The target is the FAD-binding FR-type domain-containing protein from Solirubrobacterales; the binder is a 79-residue minibinder.

Target sequence: MTRPFPLHAGIATVVARRALTPRMLRLTLAADAFGDPGIEQPGEIVTLGFAGPGEELVLPREGWRFPPGGPEQHWRNFTVRRSAPADATIDVDVFLHGPAGIAARWALHARPGDRVGHAGPRTHWEPVADAGWSLLAADETGLPALQAIVEQLPAGHRTIALVEVQDEAERAPVDSAADVDWHWCVRGDAAPGTSTVVIDTLRTLELPTTRGQCWGGGEALVMRDVRRHVAAHLPACAGAVQVLGYWKHRATPESVDYT

Starting binder sequence: GDDDEDYYVSPTPKDFENLIEEFKGNEEIRKALEKFEKLYLANDDFDESEEEKKALEELKDLLKKYKQESYFIFIILGF

Predicted starting complex, target first:
Amino acid sequence: MTRPFPLHAGIATVVARRALTPRMLRLTLAADAFGDPGIEQPGEIVTLGFAGPGEELVLPREGWRFPPGGPEQHWRNFTVRRSAPADATIDVDVFLHGPAGIAARWALHARPGDRVGHAGPRTHWEPVADAGWSLLAADETGLPALQAIVEQLPAGHRTIALVEVQDEAERAPVDSAADVDWHWCVRGDAAPGTSTVVIDTLRTLELPTTRGQCWGGGEALVMRDVRRHVAAHLPACAGAVQVLGYWKHRATPESVDYT
Amino acid sequence: GDDDEDYYVSPTPKDFENLIEEFKGNEEIRKALEKFEKLYLANDDFDESEEEKKALEELKDLLKKYKQESYFIFIILGF
């Protein structure tokens, strides 16, 4: 019997925005569906839809299909960082990496009262019952999910977290019952997605060789290097590794205006 | 430039598991999903392979044939 995939979809309203760090922005979104969002695991993915510059927001109306010939719409996947069902809200934390990114540009200009399409949330991470420890790797795009996971890890669970950040002002550890060893890998002047600081740090660590679980979220090639390292050095973690591309660094086009 | 590169989050093994379960009653769609999944998860390169592209197009054609195109599948598979 096929169980329905719980897909809430509709229009949410931005009801608050708050700078968490110089480059991390929290948006609070309200929608009736968020009163009963169906969240099962930390760090679930919610998809947000927003119109291109100067375009009207248009959502699929029938069978969840885009209207033919309509204005361009953009969809991007974010972490549900917080859920407040009593208020019918969720929080989404967005890394403001620059105006070249459609999602970062939208978030930078989002204000209370703005409308945004939503779909989901959906589970992407689940605990592995026989894993005695965890390796977590992220950059700022994956940090909200990493934080959500860390907050839910069991008491005393040994956890090694590697997080690439622009600079020290972007460090954002969270309280946890787990035994978390944080490694904040500062890239400095290097562009996001071009630094080796995560993999360099990972190579210096003496990791457990027992059964553990690995999660990652960040730039696709950086995450590929993490996956390859885990596969080569942590065979006891086989089948318990989920290291995902959240974005891809590409050469910026010769466009000169991102405002 | 390809502005679509931020915050896309690739389909996960859990996403494929859920989709395959959703379509277990349609053997053509299920097989096309499994074929695409195998190629997608095995590919550790930056860009899609030609085999992946073909498998995705076959899946898209089957979804259209059975009127099963949906927003959920659309965003997960990156139509």

Every structure and every binding outcome described here is a computed estimate, not a measurement, and would need to be confirmed by experiment.

### Trial 1: Asp2Ala and Asp6Glu

Note on Asp2Ala with Asp6Glu, made on the starting design: predicted affinity for the target stays about as it is, so neither edit is kept. Residue 2, in the binder's N-terminal loop, only grazes target Arg250 before and after. Asp6, in the same loop, bonds to target Arg76 and His97 and to the backbone of Ile102, Ala103 and Ala104. Glu6 keeps nearly all of this, missing only Ala104. The likely reason for the tie is that both side chains carry the same negative charge.

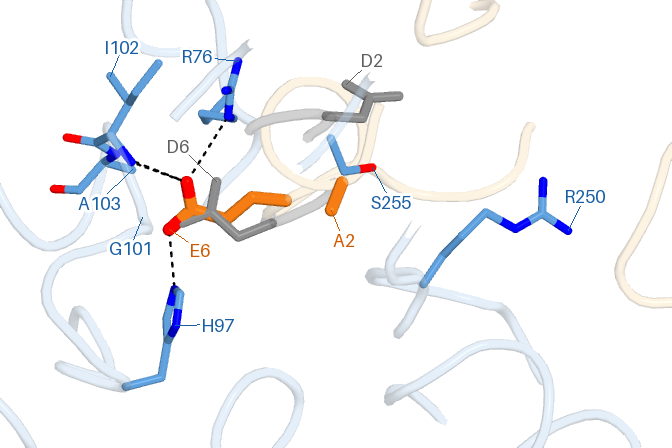
Close-up of Asp6Glu and Asp2Ala (old side chains gray, new ones orange, target residues blue), with target Arg76, His97, Gly101, Ile102, Ala103, Arg250 and Ser255. Throughout, dashed lines are the polar contacts of just the one model drawn; the description keeps to bonds found in a majority of the models.

### Trial 2: Asp15Ala, Glu22Gln and Phe46His

Predicted binding change for Asp15Ala, Glu22Gln and Phe46His together: a large decrease. The starting design remains the running best. In it, Asp15 on helix 1 forms a salt bridge with target Arg122, Glu22 brushes target Phe5, and Phe46, in a loop, packs against target Leu221, Lys248 and Arg250. The model gives no trustworthy placement for the variant, so its contacts can't be compared. Alanine has no charge to offer Arg122, which may contribute, but the three edits can't be separated.

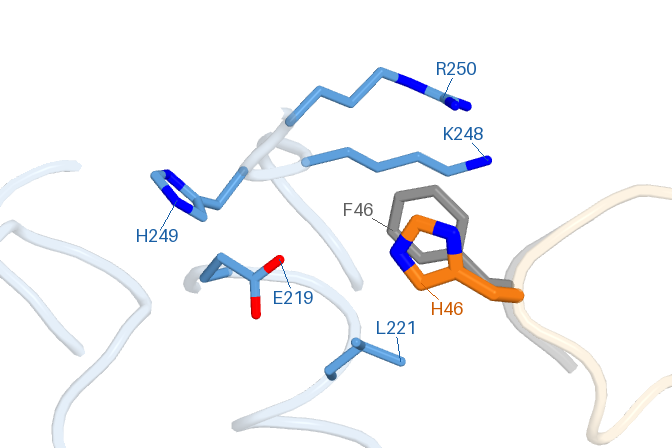
Close-up of Phe46His, with the variant laid onto the earlier design's pose, near target Glu219, Leu221, Lys248, His249 and Arg250.

### Trial 3: Gly1Ser, Val9Ile and Glu69Arg

Gly1Ser, Val9Ile and Glu69Arg on the target: a probable improvement, by prediction. All three edits are carried forward in the new running best. Val9 sits in the N-terminal loop against target Ile45, Asn77 and Tyr246; Ile9 keeps that packing and adds backbone pairing with Tyr246. Ser1 has no steady contact, and Arg69 only grazes target Trp64. The pose also shifts, giving Asp3 a salt bridge with target Arg105. A slightly larger greasy side chain plausibly suits the site at 9, though the gain belongs to the set.

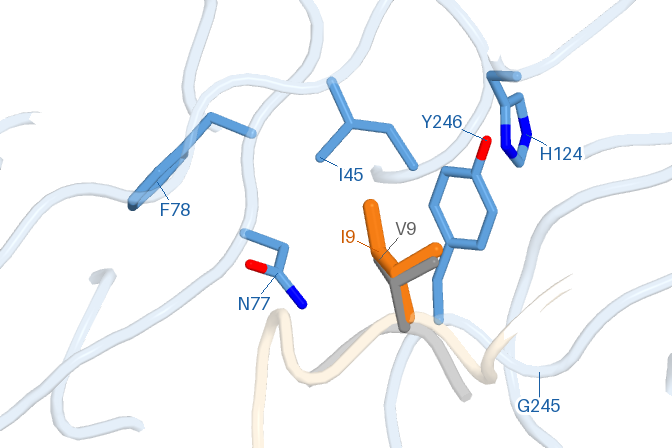
Close-up of Val9Ile, with target Ile45, Asn77, Phe78, His124, Gly245 and Tyr246.

### Trial 4: Tyr7Arg and Arg69Thr

Tyr7Arg and Arg69Thr modify the running best, and its predicted affinity for the target falls. Neither is kept. Tyr7 is deeply engaged: it packs against target Arg76, Phe78, Val94, Ala103 and Thr141, pairs through its backbone with Asn77 and Tyr246, and bonds from its side chain to the backbone of Phe95. Arg7 retains only the packing on Thr141. Thr69, like Arg69, makes only glancing contact. Placing a positive charge near target Arg76 is a likely handicap.

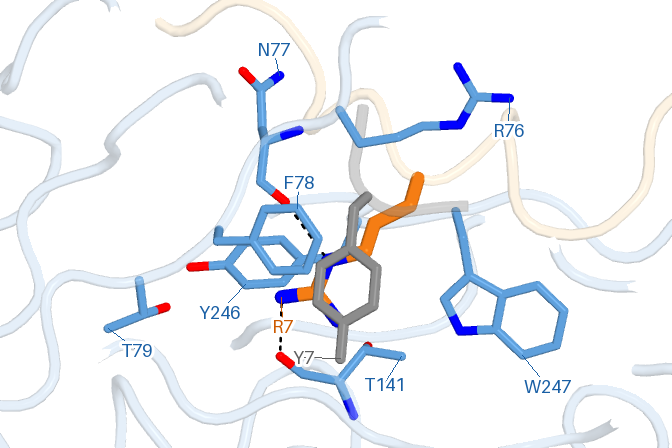
Close-up of Tyr7Arg, with target Arg76, Asn77, Phe78, Thr79, Thr141, Tyr246 and Trp247.

### Trial 5: Tyr7Asn, Ser10Glu and Asp15Glu

Engagement of the target by the Tyr7Asn, Ser10Glu and Asp15Glu variant is predicted to wane severely, and the running best stands. Before the edits, Tyr7 has its broad set of contacts, Ser10 bonds to target Gly245 through both backbone and side chain, and Asp15 holds its salt bridge with target Arg122. No reliable pose emerges for the variant, so the new contacts are unknown. Asparagine is smaller than tyrosine and has no aromatic ring, which may matter, but blame can't be divided among the three.

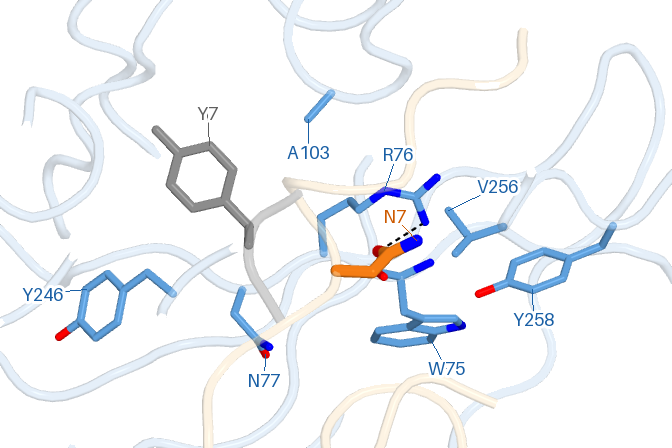
Close-up of Tyr7Asn, with target Trp75, Arg76, Asn77, Ala103, Tyr246, Val256 and Tyr258.

### Trial 6: Tyr8Gly and Asp44Tyr

Note on Tyr8Gly with Asp44Tyr: the pair is predicted to weaken affinity for the target greatly, and both are dropped. Tyr8, next along the N-terminal loop, packs against target Gly245, Tyr246, Trp247 and Lys248 and has backbone bonds to Asn77 and Tyr246. Gly8 merely skims Asn77 and Gly245. Asp44, in a later loop, has salt bridges with target Arg227 and Arg228; Tyr44 packs on Arg227 instead. Glycine has no side chain to pack with, a probable part of the loss.

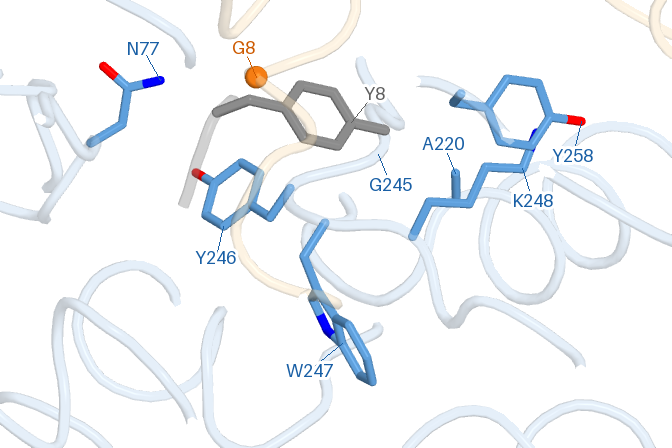
Close-up of Tyr8Gly, with target Asn77, Ala220, Gly245, Tyr246, Trp247, Lys248 and Tyr258.

### Trial 7: Ile9Gln, Glu22Leu, Phe72Leu and Ile76Leu

Predicted binding change for Ile9Gln, Glu22Leu, Phe72Leu and Ile76Leu: a large decrease, leaving the running best in place. Gln9 still packs on target Ile45, Asn77 and Tyr246, but its backbone pairs with Gly245 rather than Tyr246. On helix 4, Phe72 gives up its packing on target Phe5 and Ile76 its packing on Arg122; neither leucine finds a steady replacement. Leu22 just grazes Phe5. A polar side chain at 9 probably suits this greasy patch less well, but four edits share the result.

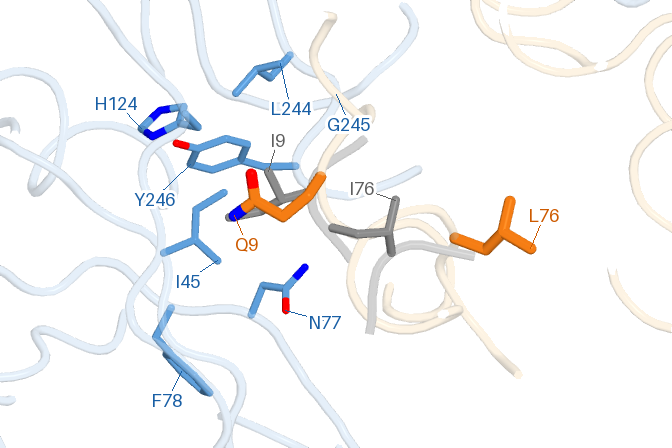
Close-up of Ile9Gln and Ile76Leu, with target Ile45, Asn77, Phe78, His124, Leu244, Gly245 and Tyr246.

### Trial 8: Ile9Asp and Thr12Asn

Ile9Asp and Thr12Asn on the target: a probable impairment, and a large one by prediction. The running best is unchanged. Ile9 has its packing on target Ile45, Asn77 and Tyr246 to lose, whereas Thr12 only skims His124, Gln242 and Leu244. The model can't place this variant with confidence, so what replaces those contacts is unknown. A charged aspartate is a poor match for a site lined by Ile45, which is a reasonable but unproven explanation.

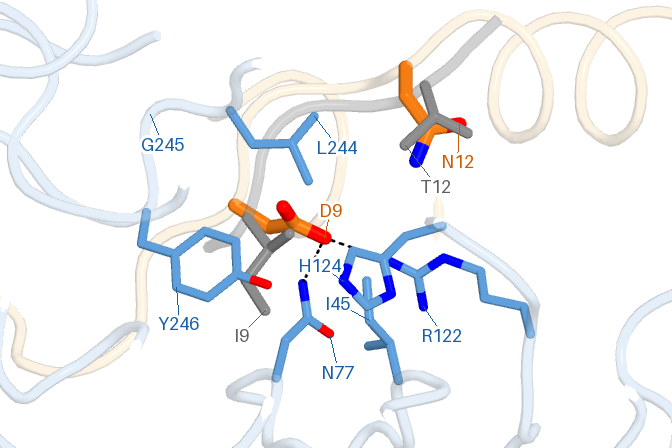
Close-up of Ile9Asp and Thr12Asn, with target Ile45, Asn77, Arg122, His124, Leu244, Gly245 and Tyr246.

### Trial 9: Glu5Gly, Glu48Leu, Tyr71Leu and Phe72Met

Glu5Gly, Glu48Leu, Tyr71Leu and Phe72Met modify the running best, and its predicted affinity for the target rises. All four are carried forward. On helix 4, Tyr71 packs on target Pro6 and Ala9, while Leu71 reaches Pro60, Trp64, Phe66 and Trp75. Met72 keeps Phe72's packing on Phe5 and adds Pro6 and Trp64. Gly5 preserves the backbone pairing with Lys248; Leu48 trades a bond to Ser255 for a light touch on Tyr258. Flexible greasy side chains plausibly suit this aromatic surface, though no single edit is isolated.

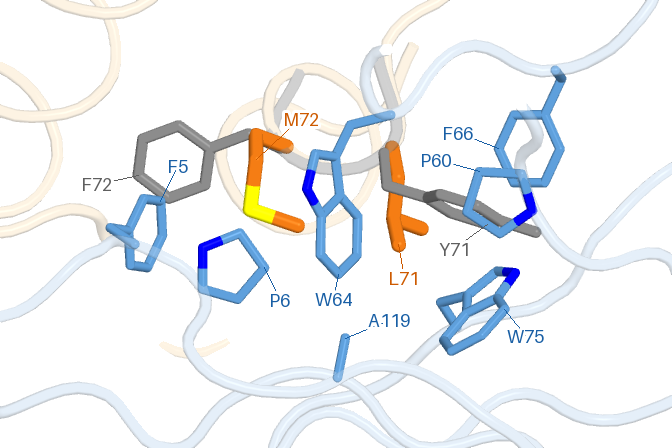
Close-up of Tyr71Leu and Phe72Met, with the old binder laid onto the new pose, near target Phe5, Pro6, Pro60, Trp64, Phe66, Trp75 and Ala119.

### Trial 10: Tyr7Asn, Asp15Glu and Glu22Asn

Engagement of the target by the Tyr7Asn, Asp15Glu and Glu22Asn variant is predicted to wane, so none of the three is kept. Asn7 retains only packing on target Arg76. Glu15 preserves the salt bridge with Arg122. At 22, on helix 1, the salt bridge between Glu22 and target Arg65 gives way to side-chain bonds from Asn22 to Arg65 and the backbone of Gly63, plus a backbone bond to Arg65. The loss of tyrosine's large aromatic surface is the likeliest cause.

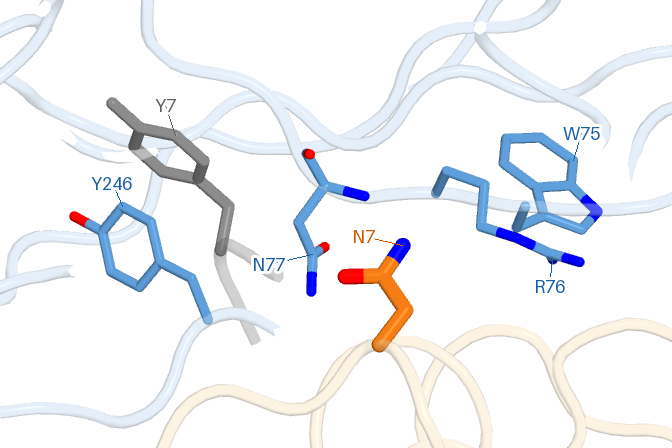
Close-up of Tyr7Asn, with the old binder laid onto the new pose, near target Trp75, Arg76, Asn77 and Tyr246.

### Trial 11: Ser10Gln and Glu22Asn

Note on Ser10Gln with Glu22Asn: predicted affinity for the target is left about as it is, and the running best keeps Ser10 and Glu22. Gln10 retains both kinds of bond to target Gly245 and adds packing on Leu244 and Gly245. Asn22 makes the same bonds to Gly63 and Arg65 as in the previous trial. Elsewhere, Asp45 loses its packing on target Arg224 and its salt bridge with Arg228, which may offset the gains.

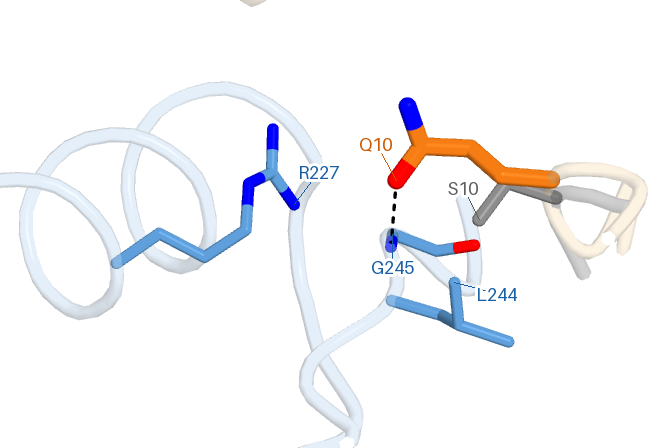
Close-up of Ser10Gln, with target Arg227, Leu244 and Gly245.

### Trial 12: Ser1Ala, Phe46Leu and Leu71Val

Predicted binding change for Ser1Ala, Phe46Leu and Leu71Val: a large decrease, so all three are dropped. Phe46 now packs on target Ala220, Met223, Arg224, Arg227, Leu244 and Gly245; Leu46 covers only Ala220 and Leu221. Leu71's contacts with Pro60, Trp64, Phe66 and Trp75 shrink to Pro6 and Trp64 with Val71. Residue 1 matters little on contacts alone. Both main replacements are smaller, which likely costs buried surface, but their shares can't be separated.

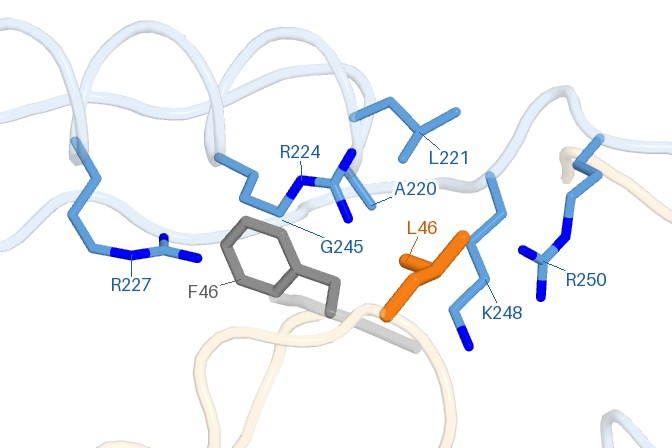
Close-up of Phe46Leu, with target Ala220, Leu221, Arg224, Arg227, Gly245, Lys248 and Arg250.

### Trial 13: Glu22Tyr and Arg69Tyr

Glu22Tyr and Arg69Tyr on the target: a probable wash, by prediction, and the running best stays. Tyr22 gives up the salt bridge with target Arg65 but packs on Phe5 and Pro6. At 69, in the loop before helix 4, Arg69's backbone pairing with target Phe66 is replaced by Tyr69's packing on the same residue. Aromatic packing seems to compensate for the lost polar contacts.

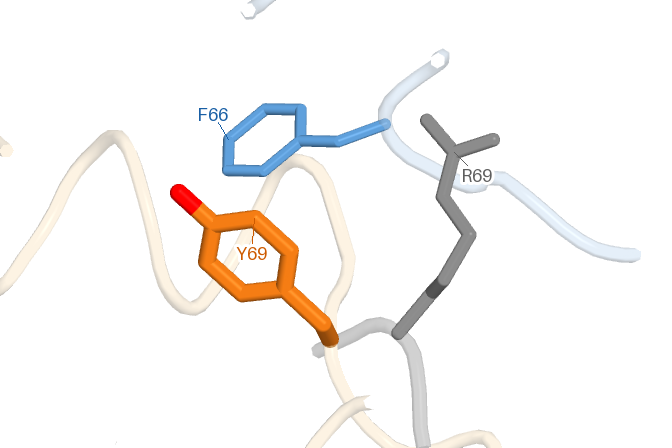
Close-up of Arg69Tyr, with the old binder laid onto the new pose, near target Phe66.

### Trial 14: Ser1Thr, Ile9Lys, Leu48Phe and Lys53Pro

Ser1Thr, Ile9Lys, Leu48Phe and Lys53Pro modify the running best, and its predicted affinity for the target falls far. None is kept. Lys9 packs only on target Ile45, losing Asn77 and Tyr246. Residues 1, 48 and 53 touch the target lightly before and not steadily after. The pose shifts, and Asp4 and Asp6 lose bonds to target Arg76 and His97. A charged lysine probably fits poorly where isoleucine packed, though the other edits may contribute.

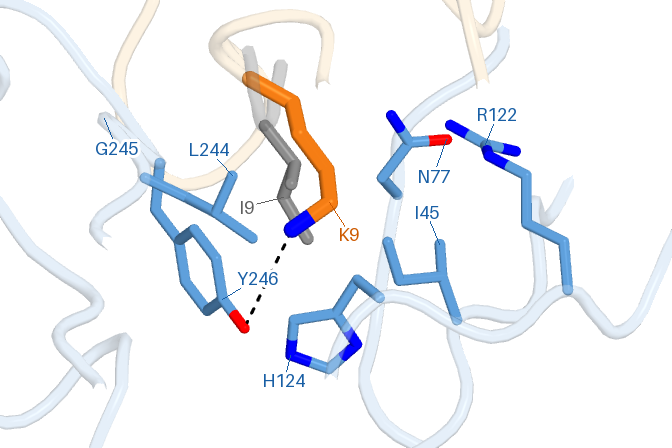
Close-up of Ile9Lys, with target Ile45, Asn77, Arg122, His124, Leu244, Gly245 and Tyr246.

### Trial 15: Tyr7Leu, Glu22Tyr and Asn43Tyr

Engagement of the target by the Tyr7Leu, Glu22Tyr and Asn43Tyr variant is predicted to wane, and the running best holds. Leu7 keeps no steady contact at all where Tyr7 had many. Tyr22 again packs on target Phe5 in place of the salt bridge with Arg65, and Tyr43 finds nothing steady. Leucine is greasy but lacks tyrosine's ring and polar group, a likely reason for the loss at 7.

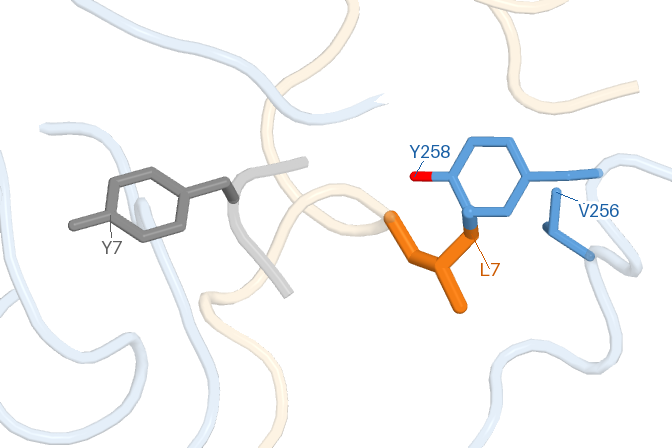
Close-up of Tyr7Leu, with the old binder laid onto the new pose, near target Val256 and Tyr258.

### Trial 16: Asn18Ser and Glu22Asn

Note on Asn18Ser with Glu22Asn: the pair is predicted to improve affinity for the target, and both are carried forward. On helix 1, Ser18 only grazes target Phe5, where Asn18 packed. Asn22 exchanges the salt bridge with Arg65 for bonds to Arg65 and the backbone of Gly63. Its polar amide may suit that loop, but the same bonds appear in trials 10 and 11 without a gain, so the contacts don't fully explain this one.

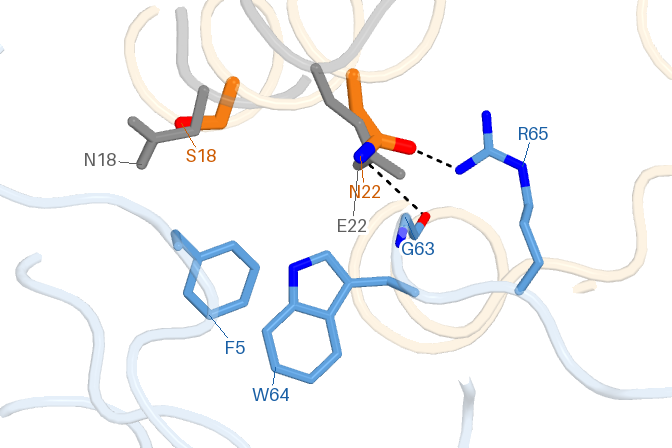
Close-up of Glu22Asn and Asn18Ser, with target Phe5, Gly63, Trp64 and Arg65.

### Trial 17: Tyr7Asn and Phe46Pro

Predicted binding change for Tyr7Asn with Phe46Pro: essentially none, so the running best keeps Tyr7 and Phe46. Asn7 retains just a side-chain bond to the backbone of target Asn77. Pro46 still packs on Ala220 and Arg224, adds Leu221, and keeps its backbone bond to Lys248. Small gains appear elsewhere, including Tyr8 packing on Lys248, but the contacts don't clearly explain why so much loss at 7 costs so little.

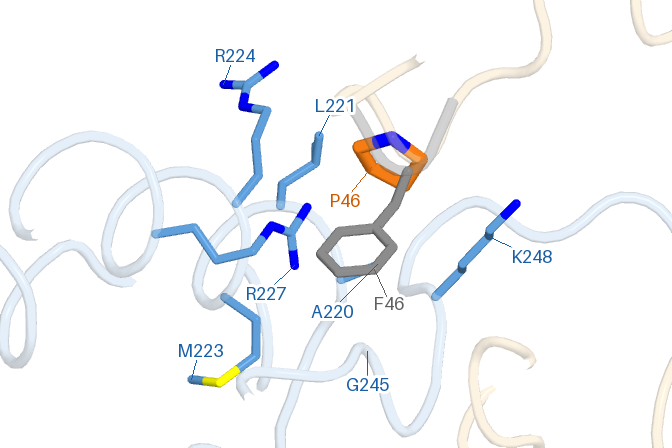
Close-up of Phe46Pro, with target Ala220, Leu221, Met223, Arg224, Arg227, Gly245 and Lys248.

### What this target wants from a binder

The overall best is the design from trial 16, predicted to bind far better than the start. It carries Gly1Ser, Glu5Gly, Val9Ile, Asn18Ser, Glu22Asn, Glu48Leu, Glu69Arg, Tyr71Leu and Phe72Met.

Final binder sequence: SDDDGDYYISPTPKDFESLIENFKGNEEIRKALEKFEKLYLANDDFDLSEEEKKALEELKDLLKKYKQRSLMIFIILGF

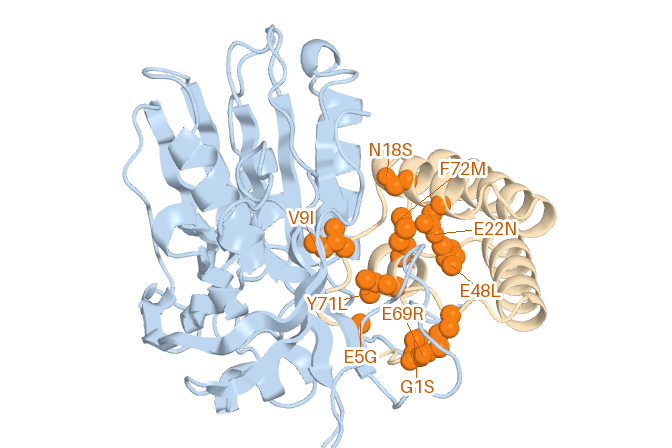
The whole final complex, with the target in pale blue, the binder in pale orange, and the side chains that differ from the start as orange spheres.

The predictions favor an N-terminal loop anchored by tyrosines at 7 and 8. Arginine, asparagine and leucine at 7 all shed contacts and mostly came with losses, although asparagine alongside Phe46Pro tied. Position 9 favors a greasy side chain, isoleucine best so far; glutamine, aspartate and lysine each appeared in much weaker variants. Acids at 4 and 6 suit target Arg76 and its surroundings, and glutamate at 6 looks tolerable.

An acid at 15 can pair with target Arg122, and acids at 44 and 45 face the target's arginines at 224 to 228. Phenylalanine at 46 covers the most surface there; histidine and leucine came with large losses, proline with a tie. On helix 4, leucine at 71 and methionine at 72 suit the patch around target Trp64. Asparagine at 22 makes good polar contacts, but its benefit depends on its companions.

What to avoid, on these predictions, is charge at 9, glycine at 8, and shrinking 46 and 71 together. Most edits were tried in groups, so single-edit tests would sharpen all of this.